The target was the RNA-binding protein KhpA, from Bacteria: MEQLITTIAKAIVDHPDEVKVNREEKKGEIVYTLSVHQDDIGKVIGKQGRIAKAIRTVVYAAASGKSMRVTLKIND
The binder was a nanobody, numbered sequentially along the chain shown, and it started as: EVQLVESGGGLVQPGGSLRLSCAASGRTFIIALMGWFRQAPGQEREFVALINIRSGTADYSDSAKGRFTISRDNAKNTVYLQMNSLKPEDTGVYFCAAIGRGAFAGVYWGQGTQVTVSS

Modelled complex:
């Protein structure tokens, strides 16, 4: 999962070296936090949140069938 | 905008192989990633494979690793999914997806191509 999120983010941003994904497990939920360079925050969110929604769509489809709920946060 | 057209689906026996194609048209220069998802009857859509168009870096689901290979032909704006050692569990509709960046950012989906693995 972390590698998938990283692969997506690196394809979108101008500073792929600054892409970081953090995983945290809470009471039956896994939270992934995507961090990017400050100049790339707008690119990861996109106009009207369209890129953030696209990333979540792919991540949630990749998590389908898993026993734990998965959430993606974008750390600004 | 980007349009995606899948092809190459069909009926195959267990252990067989299929090669799926997804041709992109329209504003293809915006595409950052392309990939494959599948949906079996009564199931949610699941991730299969994804490729970064510029770098060629690929990522696979656990079920696809070692059996499936995603590749790209940049001259044709086409990605392929080579599926080997197919199992009945691989049965489903395979959707091509593209993730665009910049002003035309978003997720673009194809219509899907049916893959059936059965005796």
């Amino acid at each position: 999962m972390e590698q998938l999120i990283t692969t997506i983010a690196k394809a979108i941003v101008d500073h792929p070296d600054e892409v970081k994904v953090n995983r945290e497990e809470k009471k039956g939920e896994i939270v992934y936090t995507l961090s990017v360079h400050q100049d790339d925050i707008g690119k990861v969110i996109g106009k009207q949140g369209r890129i953030a929604k696209a990333i979540r769509t792919v991540v949630y489809a990749a998590a389908s069938g898993k026993s734990m709920r998965v959430t993606l946060k974008i750390n600004d | 905008e980007v349009q995606l057209v899948e092809s190459g689906g069909g009926l195959v026996q267990p252990g067989g192989s299929l090669r799926l194609s997804c041709a992109a048209s329209g504003r293809t220069f915006i595409i950052a990633l392309m990939g494959w998802f599948r949906q079996a009857p009564g199931q949610e859509r699941e991730f299969v494979a994804l490729i970064n168009i510029r770098s060629g870096t690929a990522d696979y689901s656990d079920s696809a690793k070692g059996r499936f290979t995603i590749s790209r032909d940049n001259a044709k704006n086409t990605v392929y999914l080579q599926m080997n050692s197919l199992k009945p569990e691989d049965t489903g509709v395979y959707f091509c997806a593209a993730i665009g960046r910049g002003a035309f950012a978003g997720v673009y989906w194809g219509q899907g191509t049916q893959v059936t693995v059965s005796s």
Every effect on binding described here was computed, taken from the interface scoring of a structure prediction model; the structures were predicted too, and nothing was measured.

The first variant carried the mutation A105W, in CDR3. It was strongly disfavored by the calculation, so the starting design remained the template. In that template, the small Ala105 rested against the target's Ile51, a helix residue. With Trp105, the model no longer settled on a reliable placement for the binder. Tryptophan is far larger than alanine, and the likely reason is that this spot had no room for the extra bulk.

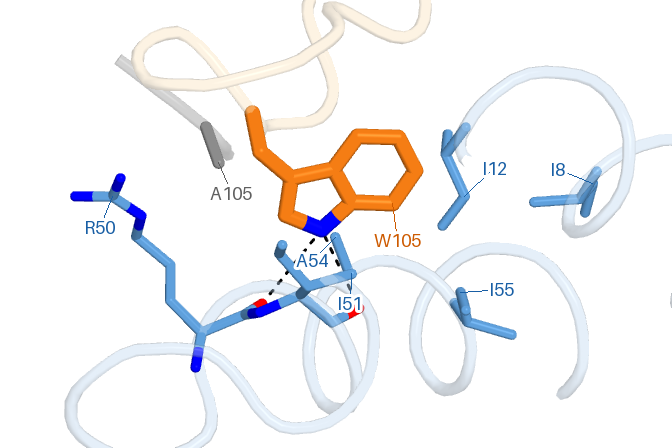
Close-up of A105W, with the old side chain in gray, the new one in orange, and the target's Ile8, Ile12, Arg50, Ile51, Ala54 and Ile55 in blue. Only one of the repeated predictions is pictured each time, with dashes for its possible hydrogen bonds; the text counts only contacts that most of the models share.

Next came L50R, in CDR2. The calculation strongly disfavored this one as well, and the template stood. Leu50 had been in contact with the target's Ile8, one greasy side chain against another. Arg50 is long and positively charged, and no trustworthy pose came out of the prediction. A plausible reading is that a charge was poorly suited to a place where leucine had met isoleucine.

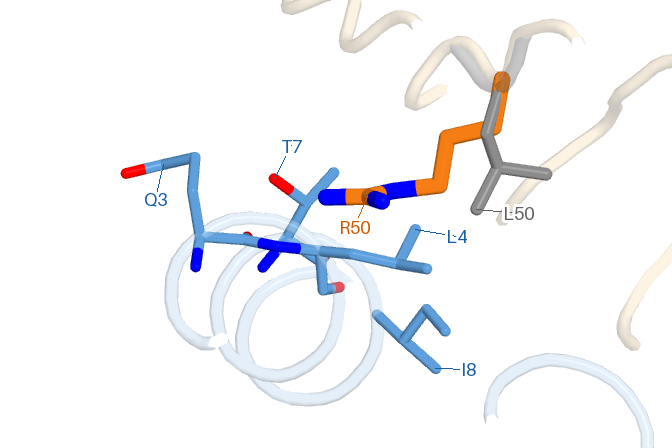
Close-up of L50R, laid onto the earlier design's pose, with the target's Gln3, Leu4, Thr7 and Ile8.

The third variant, D59F, changed another CDR2 residue. Here the calculation was close to indifferent: the mutation was neither favored nor disfavored, and the template was kept. Asp59 had touched the target's Gln3 and Leu4, and its side chain had hydrogen-bonded to the backbone of Leu4. Phe59 kept both contacts but lost the hydrogen bond, while the binder's Leu33 let go of the target's Thr7. Perhaps the larger nonpolar surface of phenylalanine made up for the missing polar interaction.

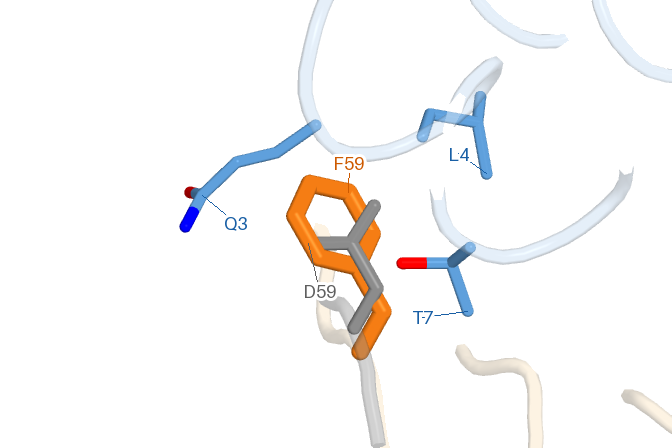
Close-up of D59F, with the target's Gln3, Leu4 and Thr7.

We then moved to CDR1, with L33W. This mutation was strongly disfavored, and nothing was carried forward. In the template, Leu33 was a central contact, lying against Thr7, Ile8 and Ala11 on one helix of the target. Once it became Trp33, the predicted complex lost its dependable arrangement. Tryptophan is nonpolar enough for such neighbors, so its size is the likelier problem.

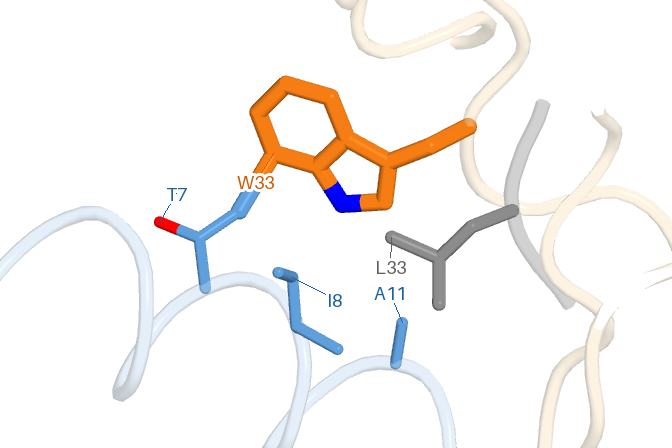
Close-up of L33W, with the target's Thr7, Ile8 and Ala11.

The same position was then given a charge, in the variant L33K. Again the calculation came down strongly against it, and the template kept its leucine. The contacts at stake were the same three, Thr7, Ile8 and Ala11, and again the model offered no pose worth trusting. Lysine is long and positively charged, so the probable cost was placing a charge where leucine had sat against the nonpolar side chains of Ile8 and Ala11.

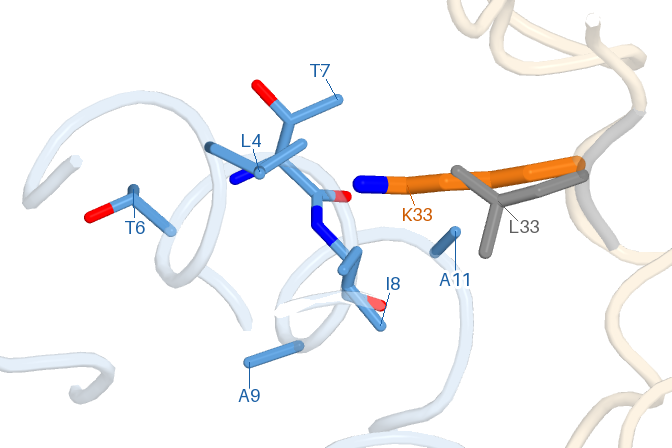
Close-up of L33K, laid onto the earlier design's pose, with the target's Leu4, Thr6, Thr7, Ile8, Ala9 and Ala11.

R101P took us to CDR3. It was disfavored by the calculation, though less severely than the mutations at Leu33, and the template was unchanged. Arg101 had made only glancing contact with the target's Ala11 and Ile12, so there was little direct interaction to lose. Even so, the variant with Pro101 had no reliable predicted placement. Proline is short and rigid, which may have disturbed the loop, but the sparse contacts cannot settle that.

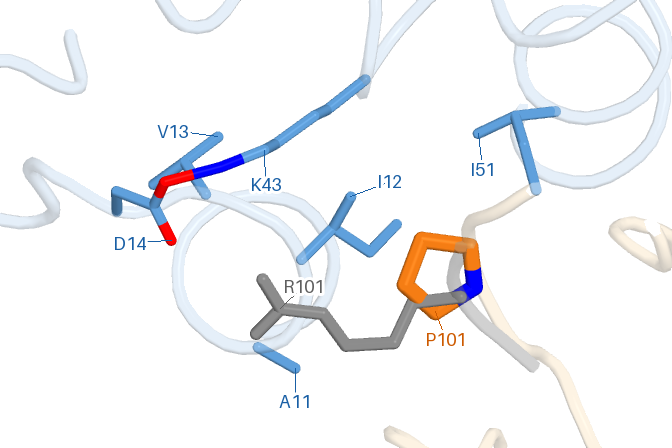
Close-up of R101P, with the target's Ala11, Ile12, Val13, Asp14, Lys43 and Ile51.

Two residues earlier in the same loop, the next variant carried I99R. The verdict was strongly disfavored, and the template held. Ile99 had been set against the target's Val58, a purely nonpolar pairing. With Arg99, the model gave no pose it could stand behind. As an inference, a positive charge was a poor replacement for a greasy side chain facing valine.

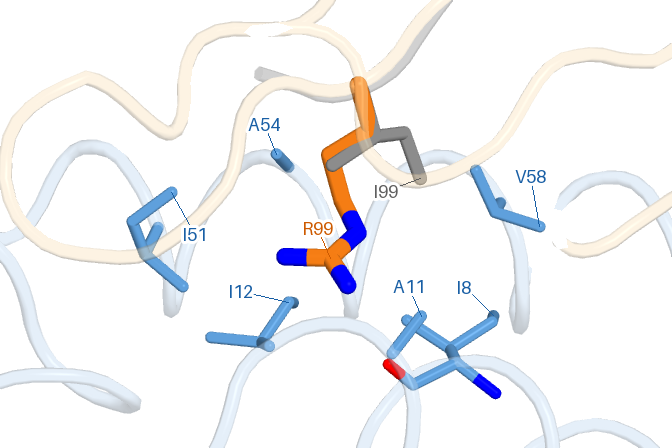
Close-up of I99R, laid onto the earlier design's pose, with the target's Ile8, Ala11, Ile12, Ile51, Ala54 and Val58.

Position 101 came up again, this time as R101M. This variant was favored by the calculation, and it became the new template. The arginine had only grazed Ala11 and Ile12; Met101 instead sat firmly against the target's Ile12 and Ile51. The binder's Leu33 lost its contact with Thr7 along the way. Methionine is long, flexible and uncharged, and the likely gain was a nonpolar side chain that could reach two isoleucines.

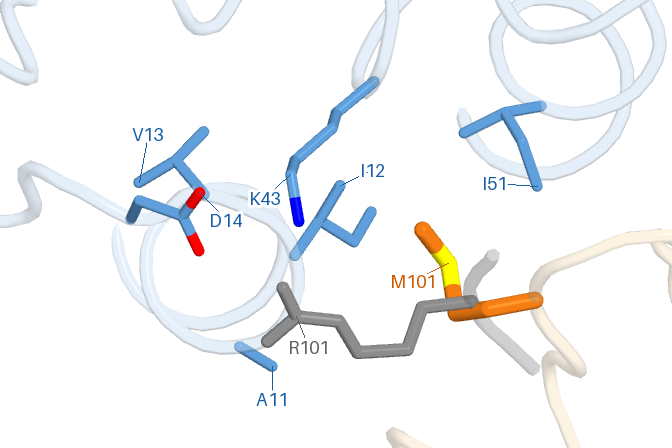
Close-up of R101M, with the target's Ala11, Ile12, Val13, Asp14, Lys43 and Ile51.

With Met101 in place, the D59E variant returned to CDR2. Its predicted effect was a wash, neither favored nor disfavored, and the template kept Asp59. The aspartate touched Gln3 and Leu4 and hydrogen-bonded through its side chain to the backbone of Leu4. Glu59 kept those two contacts, added Thr7, and exchanged the old hydrogen bond for one to Thr7. Glutamate has the same charge and is slightly longer, so one polar interaction seems simply to have stood in for another.

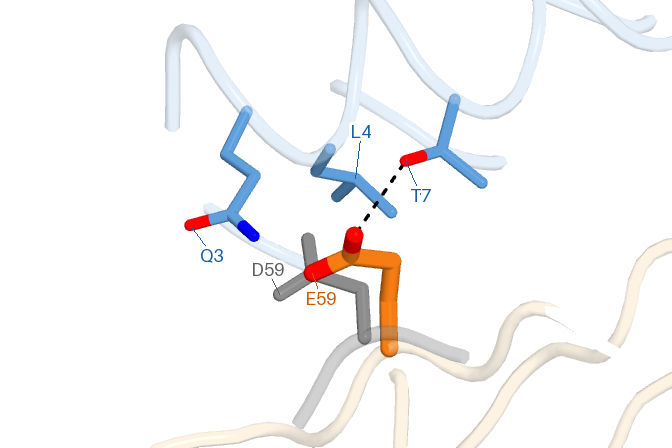
Close-up of D59E, with the target's Gln3, Leu4 and Thr7.

F104A removed a large aromatic side chain from CDR3. The calculation barely registered it, neither favoring nor disfavoring the change, and Phe104 stayed in the template. Phe104 had no lasting contact with the target, and neither did Ala104. Elsewhere, Leu50 lost its contact with Leu4, and Asp59 lost its contact with Gln3. The simplest reading is that a side chain that did not touch the target had little to give up there.

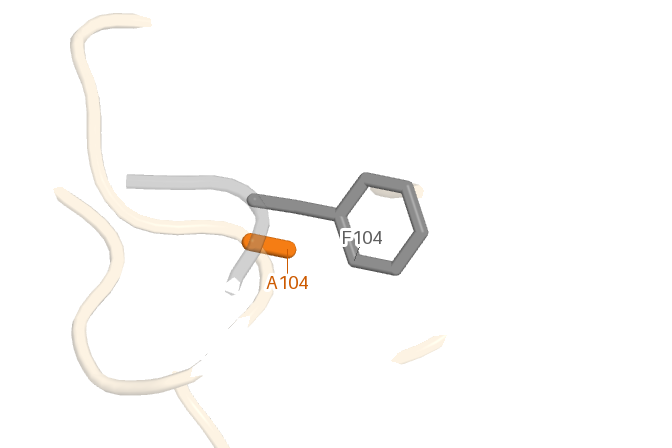
Close-up of F104A, where no target residue is close enough to be drawn.

The variant G106Q then put a side chain where CDR3 had only a glycine. It was disfavored, and the template was left alone. Gly106 had passed close to the target's Ala54 without much of a contact, and Gln106 made no steady contact at all. The added side chain therefore brought no visible interaction, and its bulk may have been unwelcome so near the helix.

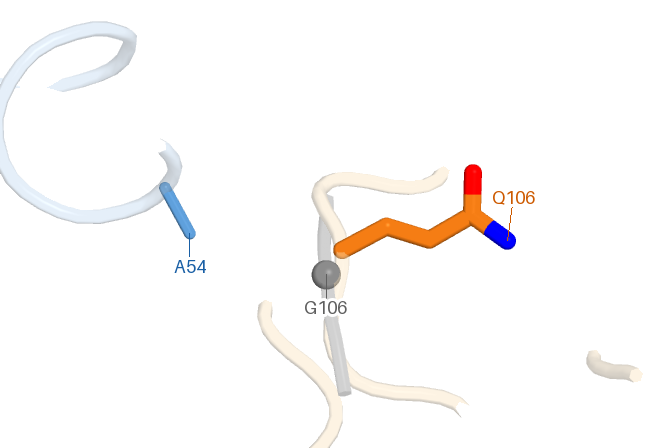
Close-up of G106Q, with the target's Ala54.

L50V was a far gentler change at position 50 than the earlier arginine. It was favored by the calculation and was carried forward, so the template now held both Met101 and Val50. Leu50 had touched the target's Leu4 and Ile8, whereas Val50 touched only Leu4. A lost contact does not explain an improvement. Valine is smaller but still nonpolar, and a slightly easier fit is possible, though the contacts do not show it.

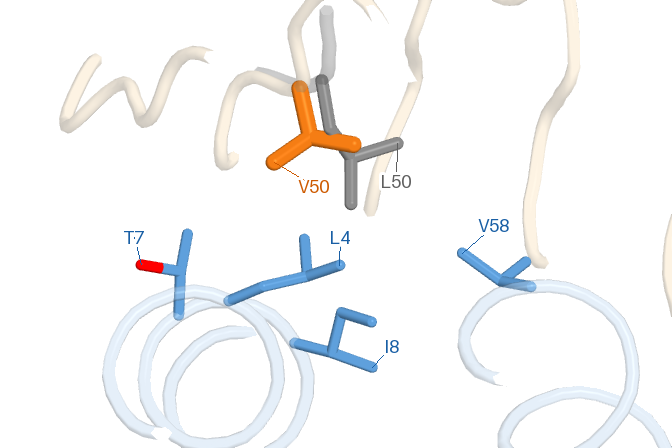
Close-up of L50V, with the target's Leu4, Thr7, Ile8 and Val58.

On that template, G106Y placed a large aromatic ring at the glycine position. The calculation strongly disfavored it, and Gly106 remained. The glycine had lightly brushed Ile51 and Ala54; Tyr106 found no stable partner on the target. Contacts elsewhere also went, between Asp59 and Thr7 and between Ile99 and Ala54. Tyrosine is bulkier than glutamine and fared worse, which fits the idea that this position had little room for a side chain.

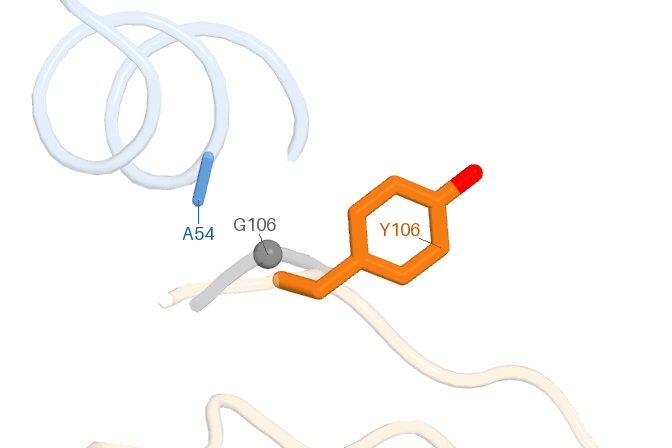
Close-up of G106Y, with the target's Ala54.

In the D59L variant, the charged CDR2 residue became a nonpolar one. The result was neutral, neither favored nor disfavored, and the template was not updated. Asp59 had contacted Gln3 and Thr7, with its side chain hydrogen-bonded to the backbone of Leu4. Leu59 gave up that bond and touched Gln3 and Leu4, while the binder's framework residue Phe37 gained a contact with Ala62. Nonpolar contact may have offset the lost hydrogen bond, much as it may have done for phenylalanine.

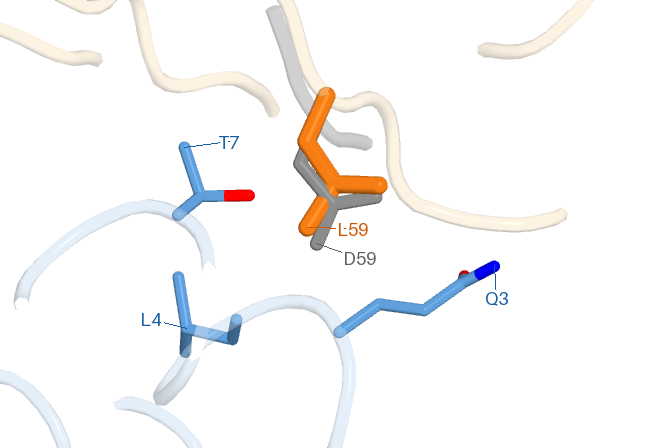
Close-up of D59L on the template with Met101 and Val50, with the target's Gln3, Leu4 and Thr7.

V107M changed a residue near the end of CDR3. It was strongly favored by the calculation, and Met107 joined Met101 and Val50 in the template. Val107 had rested on the target's Ala54 and Thr57, and Met107 touched the same two residues. The differences lay elsewhere: the framework residue Phe47 gained Val58 and Ala61, while Val50 lost Leu4 and Ile99 lost Val58. Methionine's longer nonpolar side chain may have let the binder settle better against this helix, but the direct contacts alone do not account for so large an effect.

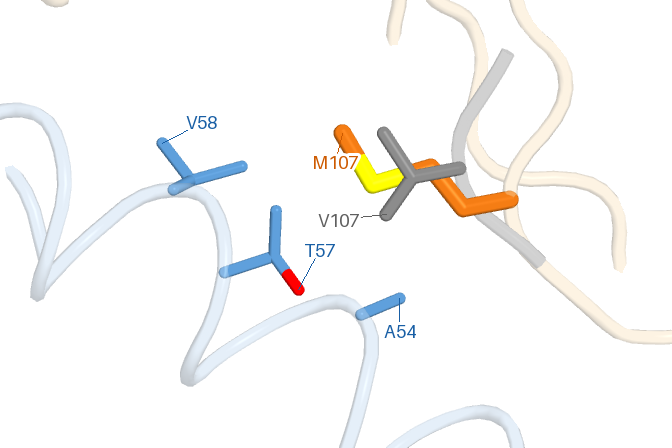
Close-up of V107M, with the target's Ala54, Thr57 and Val58.

L33Y brought an aromatic residue back to CDR1. It was strongly disfavored, and the template kept Leu33. The leucine was then in contact with Ile8 and Ala11, and with Tyr33 the prediction lost any firm pose. Tyrosine is bigger than leucine and carries a polar hydroxyl; either feature could have been the trouble, and size would also fit the result with tryptophan.

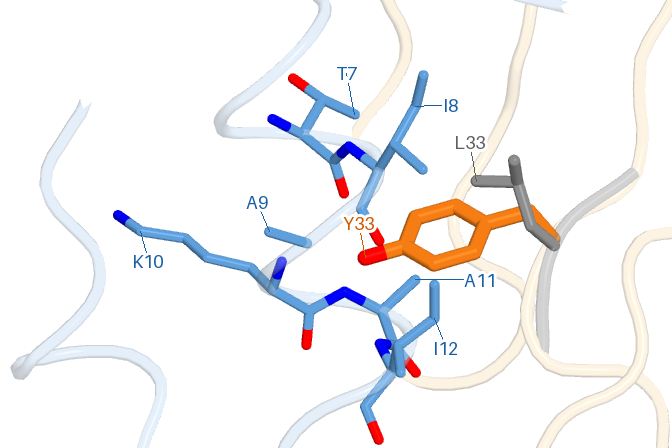
Close-up of L33Y, laid onto the earlier design's pose, with the target's Thr7, Ile8, Ala9, Lys10, Ala11 and Ile12.

D59L was then made once more, now on the template with Met107. This time the calculation strongly disfavored it, and Asp59 was retained. Asp59 had touched Leu4 and hydrogen-bonded to its backbone; Leu59 touched Gln3 and Leu4 without that bond. Met107 gained Val58, but Phe47 lost both Val58 and Ala61. The same mutation had been neutral before, so its cost depended on the surroundings. Losing the hydrogen bond may have mattered more here, but the contacts do not prove it.

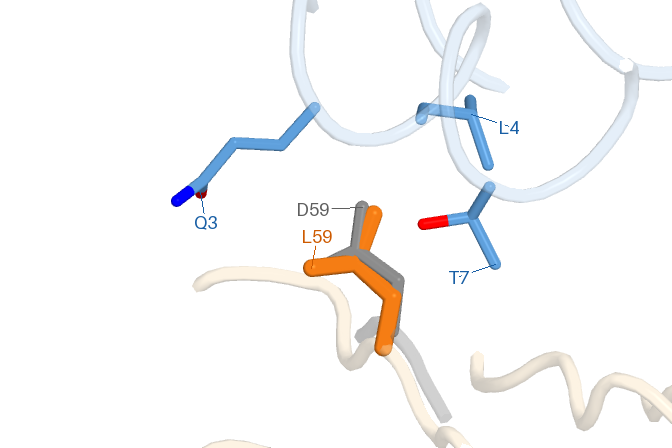
Close-up of D59L on the template with Met101, Val50 and Met107, with the target's Gln3, Leu4 and Thr7.

The best design overall was therefore the template carrying R101M, L50V and V107M, which the calculation strongly favored over the starting nanobody: EVQLVESGGGLVQPGGSLRLSCAASGRTFIIALMGWFRQAPGQEREFVAVINIRSGTADYSDSAKGRFTISRDNAKNTVYLQMNSLKPEDTGVYFCAAIGMGAFAGMYWGQGTQVTVSS

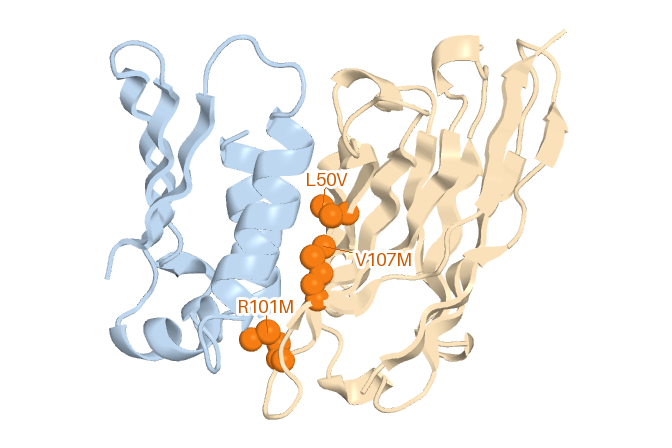
The whole final complex, with the target in pale blue, the binder in pale orange, and the side chains that differ from the start shown as orange spheres.

What, then, did this target want from a binder? The predictions favored a mostly nonpolar surface laid against its helices. At position 33, leucine against Ile8 and Ala11 outdid tryptophan, tyrosine and lysine, which argues for a mid-sized nonpolar side chain. Position 101 favored a long, flexible, nonpolar residue: methionine reached Ile12 and Ile51, and also Lys43 in the final model, while proline did poorly. Methionine was favored at 107 too, beside Ala54 and Thr57, though the reason is less clear.

Position 50 favored valine over leucine and rejected arginine, so a modest nonpolar residue looks safest, even though Val50 had no notable contact in the final model. Position 99 likewise did not accept arginine. Ala105 and Gly106 are best kept small, since every larger residue tried there was disfavored. Position 59 was forgiving at first, but in the final setting aspartate, bonded to the backbone of Leu4, was clearly preferred to leucine.

Phe37 and Phe47, lying against Val58 and Ala61, Glu44, hydrogen-bonded to Ser64, and Asn52, against Ala11, also belonged to the final interface. They were never varied, so their importance is only suggested. The things to avoid, as far as these predictions go, are positive charge at 33, 50 or 99 and added bulk at 33, 105 or 106.